# Antibody substitutions against a thioredoxin family protein

The target is a thioredoxin family protein from Alcaligenaceae.

Target sequence: MLIQNPSHHASTIANKLHDPDVWLVACYCAQWCGTCKEYFDAFKELSHRFPKHLFVWVDIEDDPELLDDIDIENFPTLLIQIEGKNHFFGTMLPYISHLERILQSIRPTDPARPDGPAAFTRLIQQA

Starting antibody Fv, numbered sequentially along each chain: VH: EVKLQESGPSLVKPSQTLSLTCSVTGDSIENFMGSWIRQFPGNRLEYMGFVDSLGYASYNPSLKSRISITRDTSKNQYYLDLNSVTTEDTAVYYCANAMGKYWGQGTTVTVSS VL: DIELTQSPATLSVTPGNSVSISCRASQSLEFFSRRATIFWYQQKSHESPRLLIKYESILASGIPSRFSGSGSGTDFTLSINSVETEDLAVYFCQQRHKSHVTFGGGTKLEIK

Backbone model:
């Protein structure tokens, strides 16, 4: 499932992420970036291959609050949260196979990463 | 630490092409979105354009017919070419990341015969 | 293009006092977002610009909390609470509406 304009879908996002088996897969991008336009189509197609997870497209100029207090300097920047904890946060090369490989390799029991934004459900409530 | 440094000629004759290089250290430019900004005498800033990580460029409409911004990931550099310069193109030229957090030191270019 | 008009052009202040710098846009900068795409930069003599404020009111990383931004519609303000001598600089607003990036003309802050 792919959500664009996440601030307009806050209740849907919260309800989906209540299920601990649903991972958040968020991509931070900007509509003025040609790489982002190309990556969006691949990100959408990938979401169909992981139908139980919630894919969210975050435009940094429409929803800057969803960045928390973090400066995102390069696109695409990906966030993967499981039960509100960060399992991946960082800029990727703009090739969807890299995101797919990470999604296939993450184990929910892996230790959370120390860096990155707060739980997405908390950020979306404040938006 | 990401650092940007401009290089190129300080003097260019009218009608020629101004060519500048931005060298990036501390990170690979494979994901980098590079931009050029210039500052005229009297402090006015003008955004010139950027190039993104797949090489797509976007330009200030006022410069669109004369400007090219490109990159070379093997050299970790991106470039500005400005064609058909006049004395009104005399400015300090900065490279920066597109989001504006990292800026080079700037390089002064004078267009004069 | 969206023009940004800054006022005043020059501002003189005694350290410890507070100041405000105005930036007026020729069109509204608000769409679906709660915040306008207005940014503030500081430029000290012989230095490159330094990002202070993102998206109207969000403090950039490493910027002192005495800097703040506010505004709505077409009228935006950079505030500096308890100005310090190191704040001597020219201040610029910038907008990034629809990929059309423009800057204001700058406001020079002088310290008495």

All structures and binding outcomes here are computed predictions, untested by experiment.

## Heavy-chain Asn97Ile and light-chain Arg34Val

Problem: Heavy-chain Asn97 hydrogen-bonds to target Glu73, while light-chain Arg34 forms a salt bridge with target Glu65 and touches Ala127. What do isoleucine and valine do here?

Solution: Predicted affinity decreases, so the starting design remains the incumbent, the best so far. Ile97 finds no steady partner, Val34 merely rests against Glu65, and neighboring salt bridges shift or vanish. Nonpolar side chains probably suit these acidic partners poorly, though neither substitution is tested alone.

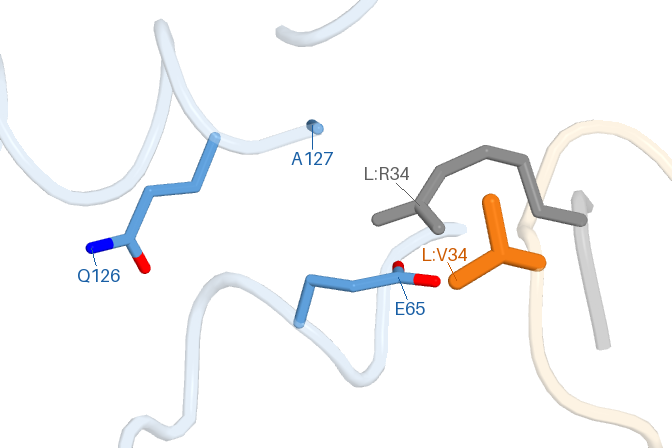
Light-chain Arg34Val near target Glu65 and Ala127, with the old side chain gray, the new one orange and target residues blue. These views use one predicted model apiece and draw its polar contacts as dashes; the description keeps to bonds found in a majority of the models.

## Heavy-chain Met99Lys

Problem: Heavy-chain Met99, in CDR-H3, nestles among target Trp32, Ile60, Glu73 and Phe75. How does lysine compare?

Solution: The mutant is far less likely to bind, by the model, and has no reliable bound structure. Burying a charge among mostly hydrophobic residues probably costs more than Glu73 can repay.

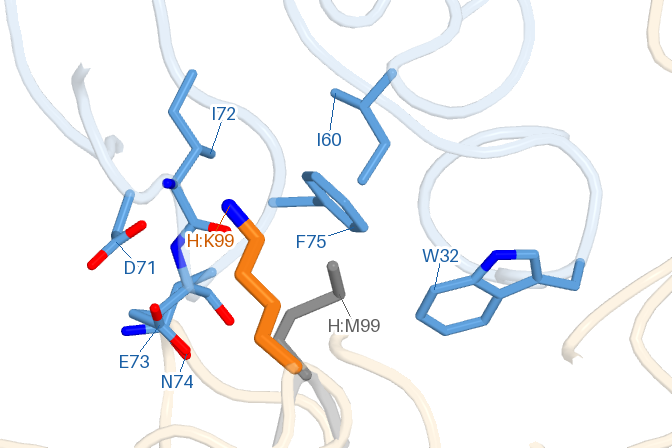
Heavy-chain Met99Lys, overlaid on the incumbent's pose, among target Trp32, Ile60, Glu73 and Phe75.

## Heavy-chain Asn31Asp and Phe50Glu

Problem: Heavy-chain Asn31 lies against target Thr91 and Leu93, and heavy-chain Phe50 against target Trp32. What if both become acidic?

Solution: Predicted affinity decreases sharply, and no dependable complex emerges. Carboxylates may be unwelcome beside leucine and tryptophan, but either substitution could be responsible.

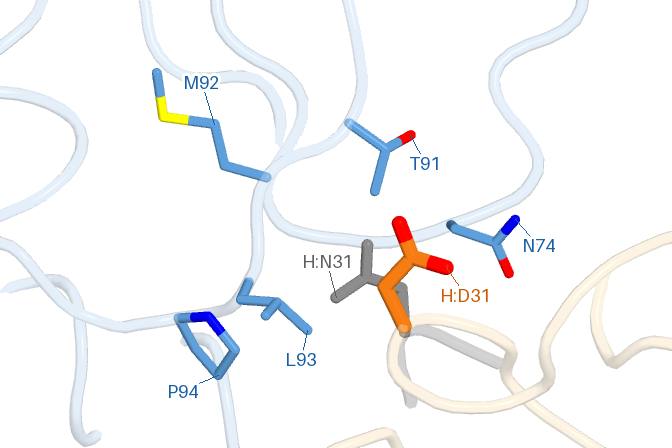
Heavy-chain Asn31Asp beside target Thr91, Met92 and Leu93.

## Heavy-chain Leu54Tyr and Tyr102Val

Problem: Heavy-chain Leu54 contacts target Thr35 and Pro94, its backbone hydrogen-bonding to Thr35. Heavy-chain Tyr102 only grazes target Glu73. How do tyrosine at 54 and valine at 102 fare?

Solution: The pair is predicted to weaken binding greatly, leaving the antibody's placement uncertain. Tyrosine may crowd the leucine's site, or valine may undermine CDR-H3.

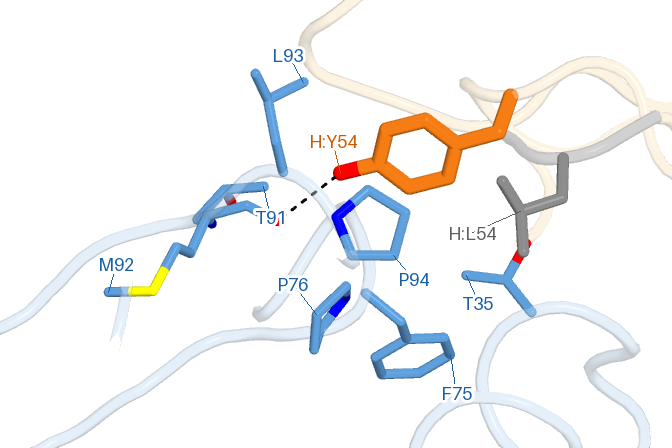
Heavy-chain Leu54Tyr near target Thr35, Phe75 and Pro94.

## Light-chain Ile58Val

Problem: Light-chain Ile58, in CDR-L2, leans on target Pro64. What follows from shortening it to valine?

Solution: Predicted affinity is essentially unchanged, and the incumbent stays. Val58 has no steady hold on Pro64, suggesting that this contact contributes little.

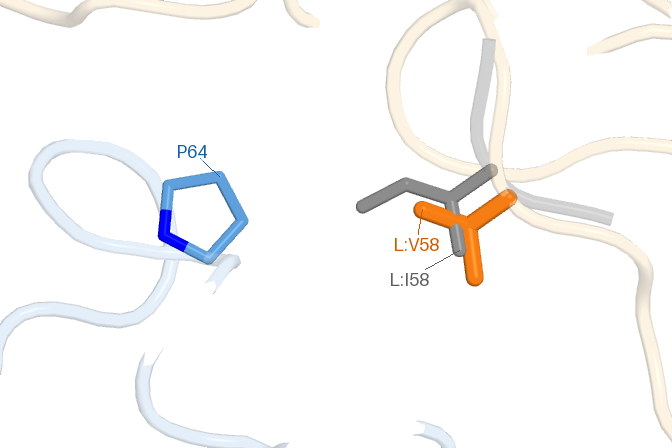
Light-chain Ile58Val beside target Pro64.

## Light-chain Arg34Phe and Ser61Ile

Problem: Light-chain Arg34 pairs with target Glu65 and touches Ala127, while light-chain Ser61 hydrogen-bonds to target Asp71. What happens with phenylalanine and isoleucine?

Solution: These substitutions are expected to reduce affinity severely. No trustworthy structure results, but neither new side chain can hydrogen-bond to a carboxylate, which may explain their joint effect.

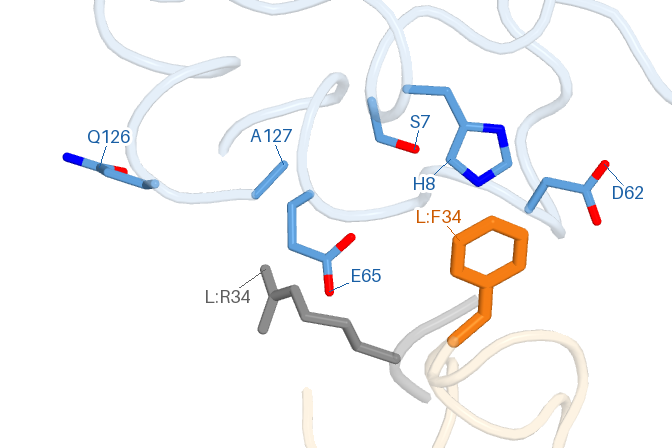
Light-chain Arg34Phe, overlaid on the incumbent's pose, near target Asp62, Glu65 and Ala127.

## Heavy-chain Ala98Val

Problem: Heavy-chain Ala98, in CDR-H3, touches target Trp32. What does the larger valine do?

Solution: It is predicted to weaken binding. Val98 still meets Trp32, but despite new contacts elsewhere, heavy-chain Asn31 leaves target Thr91 and Leu93, and heavy-chain Asp52 loses its hydrogen bond to target Gly34. The branched side chain may nudge the antibody out of position.

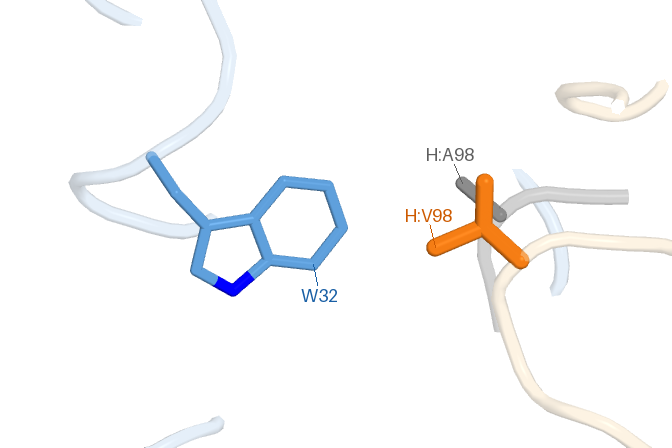
Heavy-chain Ala98Val beside target Trp32.

## Light-chain Arg34Ala and Tyr55Leu

Problem: Light-chain Arg34 reaches target Glu65 and Ala127, and light-chain Tyr55 covers target Ile60, Glu61 and Pro64. How does a mutant with alanine and leucine fare?

Solution: By the model it is much less likely to bind, with no credible docked arrangement. Losing the salt bridge, the broad aromatic surface or both could account for this.

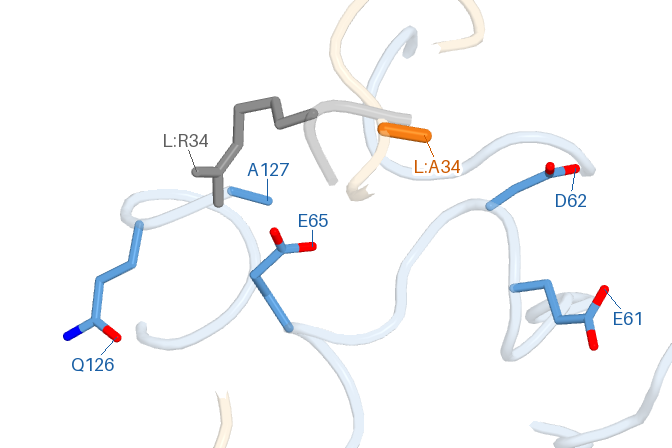
Light-chain Arg34Ala, overlaid on the incumbent's pose, near target Glu61, Glu65 and Ala127.

## Heavy-chain Tyr56Gln and Met99Tyr

Problem: Heavy-chain Tyr56 touches target Gly34 and hydrogen-bonds to Glu38, while heavy-chain Met99 sits among target Trp32, Ile60, Glu73 and Phe75. What do glutamine at 56 and tyrosine at 99 bring?

Solution: Predicted affinity decreases steeply, and the new contacts cannot be read reliably. A rigid ring may not fit where flexible methionine does, although Gln56 could also contribute.

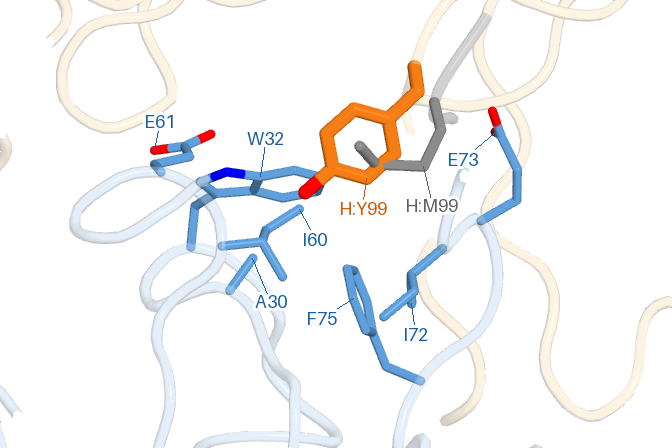
Heavy-chain Met99Tyr among target Trp32, Ile60, Ile72 and Phe75.

## Heavy-chain Asn31Tyr and light-chain Phe32Thr

Problem: Heavy-chain Asn31, in CDR-H1, contacts target Thr91 and Leu93, whereas light-chain Phe32 has no consistent target partner. What if they become tyrosine and threonine?

Solution: Predicted affinity increases, and this mutant becomes the incumbent. Tyr31 keeps the old contacts and adds target Asn74 and Met92, while Thr32 only brushes target His8. The ring's wider coverage is a plausible cause, but the substitutions' effects are not separated.

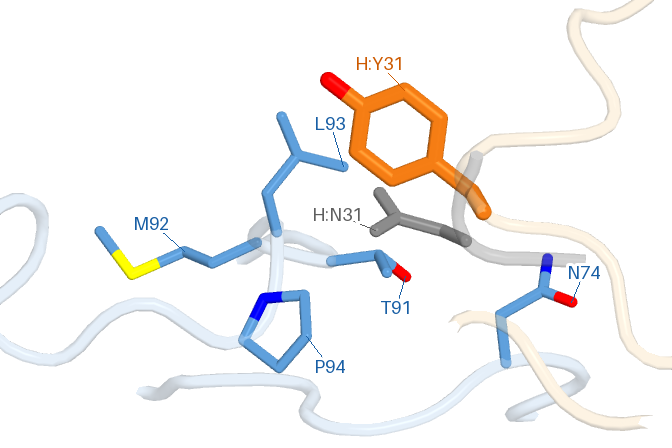
Heavy-chain Asn31Tyr beside target Asn74, Thr91, Met92 and Leu93.

## Light-chain Thr37Ser

Problem: Light-chain Thr37, in CDR-L1, rests against target Glu61. How does serine, a methyl group smaller, compare?

Solution: Serine is expected to enhance affinity and joins the incumbent. Ser37 and light-chain Tyr55 now hydrogen-bond to Glu61, and light-chain Arg96 reaches target Trp32, although light-chain Ser61 releases target Asp71. Removing the methyl probably lets the hydroxyl approach the carboxylate more favorably.

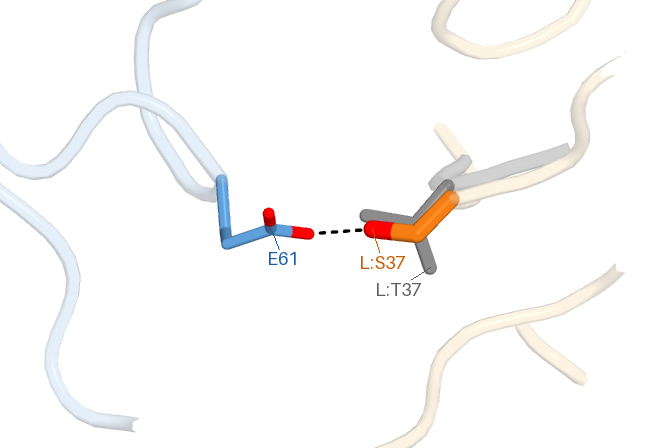
Light-chain Thr37Ser beside target Glu61.

## Heavy-chain Tyr56Lys

Problem: Heavy-chain Tyr56, in CDR-H2, now lies over target Gly34 and Thr35 and hydrogen-bonds to Glu38. What does lysine do here?

Solution: The mutant is less likely to bind, by the model. Lys56 forms a salt bridge with Glu38 and still touches Gly34, but not Thr35, and heavy-chain Asp52 loses contact with target Cys33. The charge pair apparently fails to make up for lost packing.

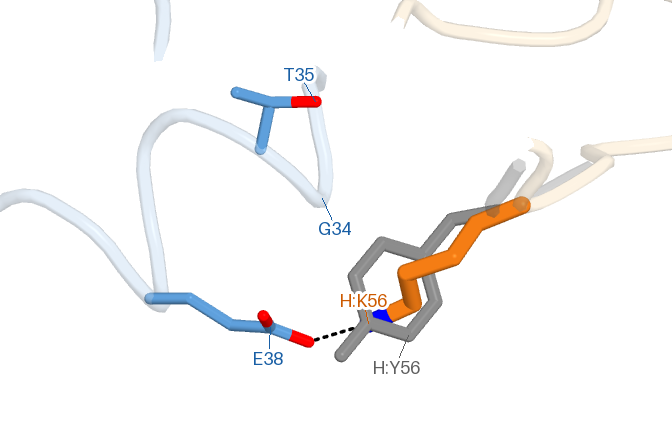
Heavy-chain Tyr56Lys near target Gly34, Thr35 and Glu38.

## Heavy-chain Asp52Glu

Problem: Heavy-chain Asp52 touches target Cys33 and hydrogen-bonds to the backbone of Gly34 and Thr35, at the start of a helix, and to the Thr35 side chain. What does a longer acid change?

Solution: Predicted affinity decreases. Glu52 preserves those bonds, so local contacts do not explain the result. The extra length may shift the interface, since light-chain Tyr55 loses its hydrogen bond to target Glu61 and light-chain Arg96 leaves target Trp32.

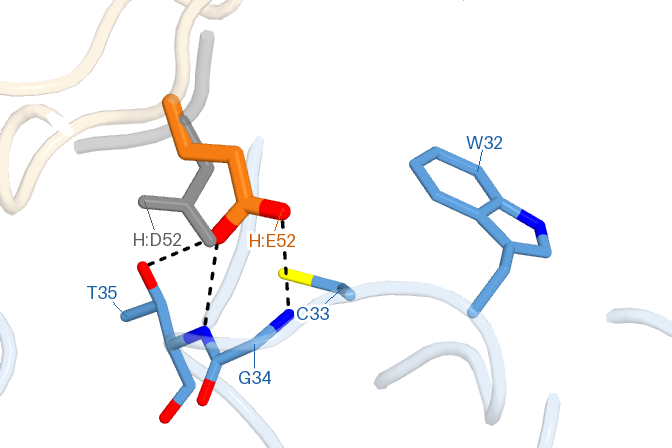
Heavy-chain Asp52Glu beside target Cys33, Gly34 and Thr35.

## Heavy-chain Tyr56Lys and light-chain Val101Leu

Problem: Heavy-chain Tyr56 engages target Gly34, Thr35 and Glu38, while light-chain Val101, in CDR-L3, makes no lasting target contact. How do lysine and leucine fare together?

Solution: They are predicted to strengthen binding, and both enter the incumbent. Lys56 pairs with Glu38, Leu101 reaches target Trp32 and heavy-chain Met33 engages target Asn74, although heavy-chain Asp52 loses its bonds to the target backbone. Since Lys56 alone is unfavorable, the gain points to leucine, probably through its longer hydrophobic reach.

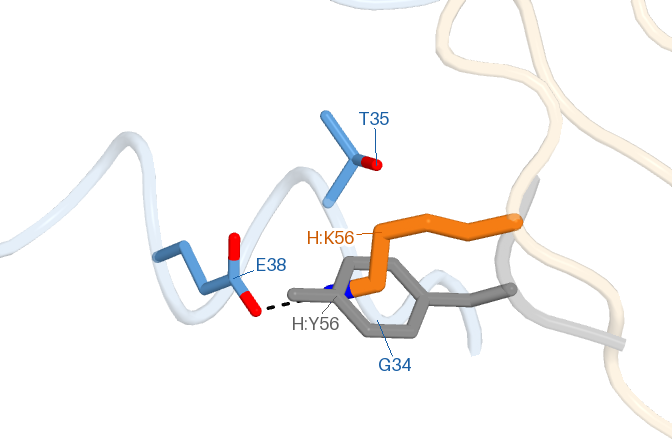
Heavy-chain Tyr56Lys beside target Gly34, Thr35 and Glu38.

## Heavy-chain Phe32Leu

Problem: Heavy-chain Phe32, in CDR-H1, only skims target Asn74. What follows when leucine replaces it?

Solution: The substitution is expected to reduce affinity greatly. Leu32 skims Asn74 too, but amid other rearrangements heavy-chain Glu30 leaves target Leu93, and heavy-chain Tyr31 leaves target Thr91 and Met92. Phenylalanine may brace the loop that presents these neighbors.

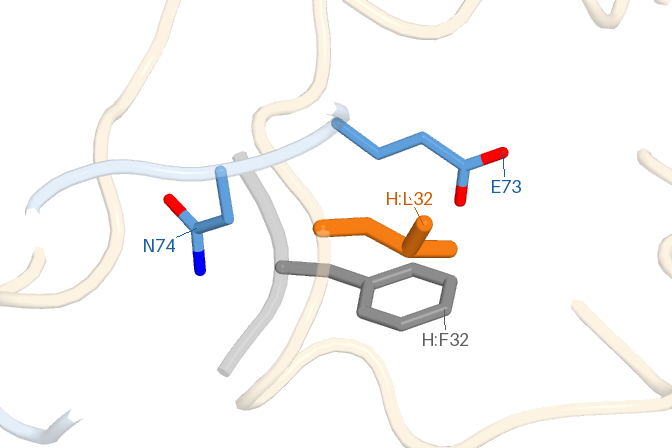
Heavy-chain Phe32Leu near target Glu73 and Asn74.

## Light-chain Arg34Ser and Arg96Val

Problem: Light-chain Arg34 now contacts only target Ala127, while light-chain Arg96 lies against target Glu61 in a salt bridge. What happens with serine and valine?

Solution: Predicted affinity decreases drastically, with no convincing bound arrangement. Removing positive charge opposite an acidic surface is the likely reason, though each arginine's share is unknown.

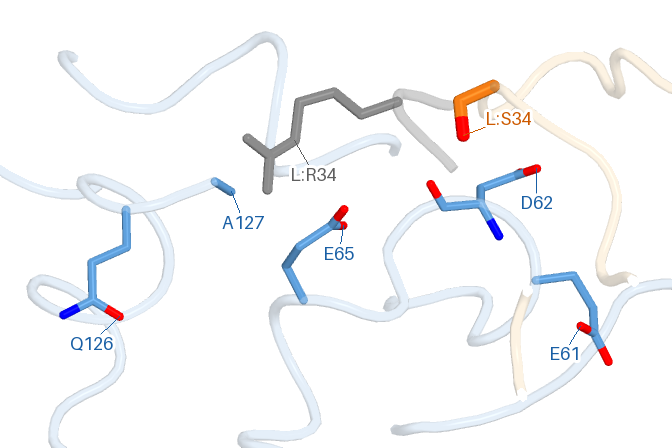
Light-chain Arg34Ser, overlaid on the incumbent's pose, near target Glu61, Glu65 and Ala127.

## The final design and the target's preferences

The best design carries heavy-chain Asn31Tyr and Tyr56Lys with light-chain Phe32Thr, Thr37Ser and Val101Leu. By the model, it is far more likely to bind than the starting antibody.

Final sequence: VH: EVKLQESGPSLVKPSQTLSLTCSVTGDSIEYFMGSWIRQFPGNRLEYMGFVDSLGKASYNPSLKSRISITRDTSKNQYYLDLNSVTTEDTAVYYCANAMGKYWGQGTTVTVSS VL: DIELTQSPATLSVTPGNSVSISCRASQSLEFTSRRASIFWYQQKSHESPRLLIKYESILASGIPSRFSGSGSGTDFTLSINSVETEDLAVYFCQQRHKSHLTFGGGTKLEIK

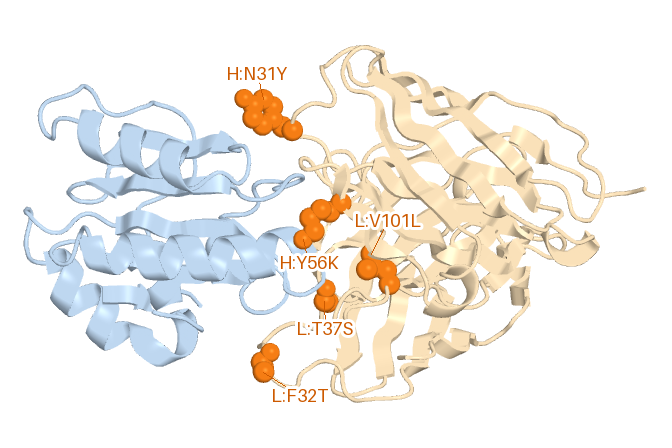
The whole final complex, with the target pale blue, the antibody pale orange and side chains that differ from the start as orange spheres.

The predictions favor closely fitted hydrophobic side chains around target Trp32, Ile60 and Phe75: heavy-chain Phe50 and Met99, light-chain Leu101, and a small alanine at heavy-chain 98. The target loop from Thr91 to Leu93 appears to suit aromatic heavy-chain Tyr31, supported by neighboring Phe32. At the target helix bearing Thr35 and Glu38, heavy-chain 52 does better as aspartate than glutamate, and heavy-chain Lys56 is favored only alongside light-chain Leu101.

Along the target's acidic stretch, the predictions favor positive charges and hydrogen-bond donors: light-chain Ser37 and Arg96 for Glu61, light-chain Arg35 for Glu65, light-chain Lys54 and heavy-chain Lys101 for Asp71, and heavy-chain Asn97 for Glu73. Keeping light-chain Arg34 is prudent, since every mutant replacing it fares worse, though always with a second substitution. The predictions argue against stripping polar partners from this stretch, placing charge in the hydrophobic patch, and assuming that a residue with little target contact is free to change.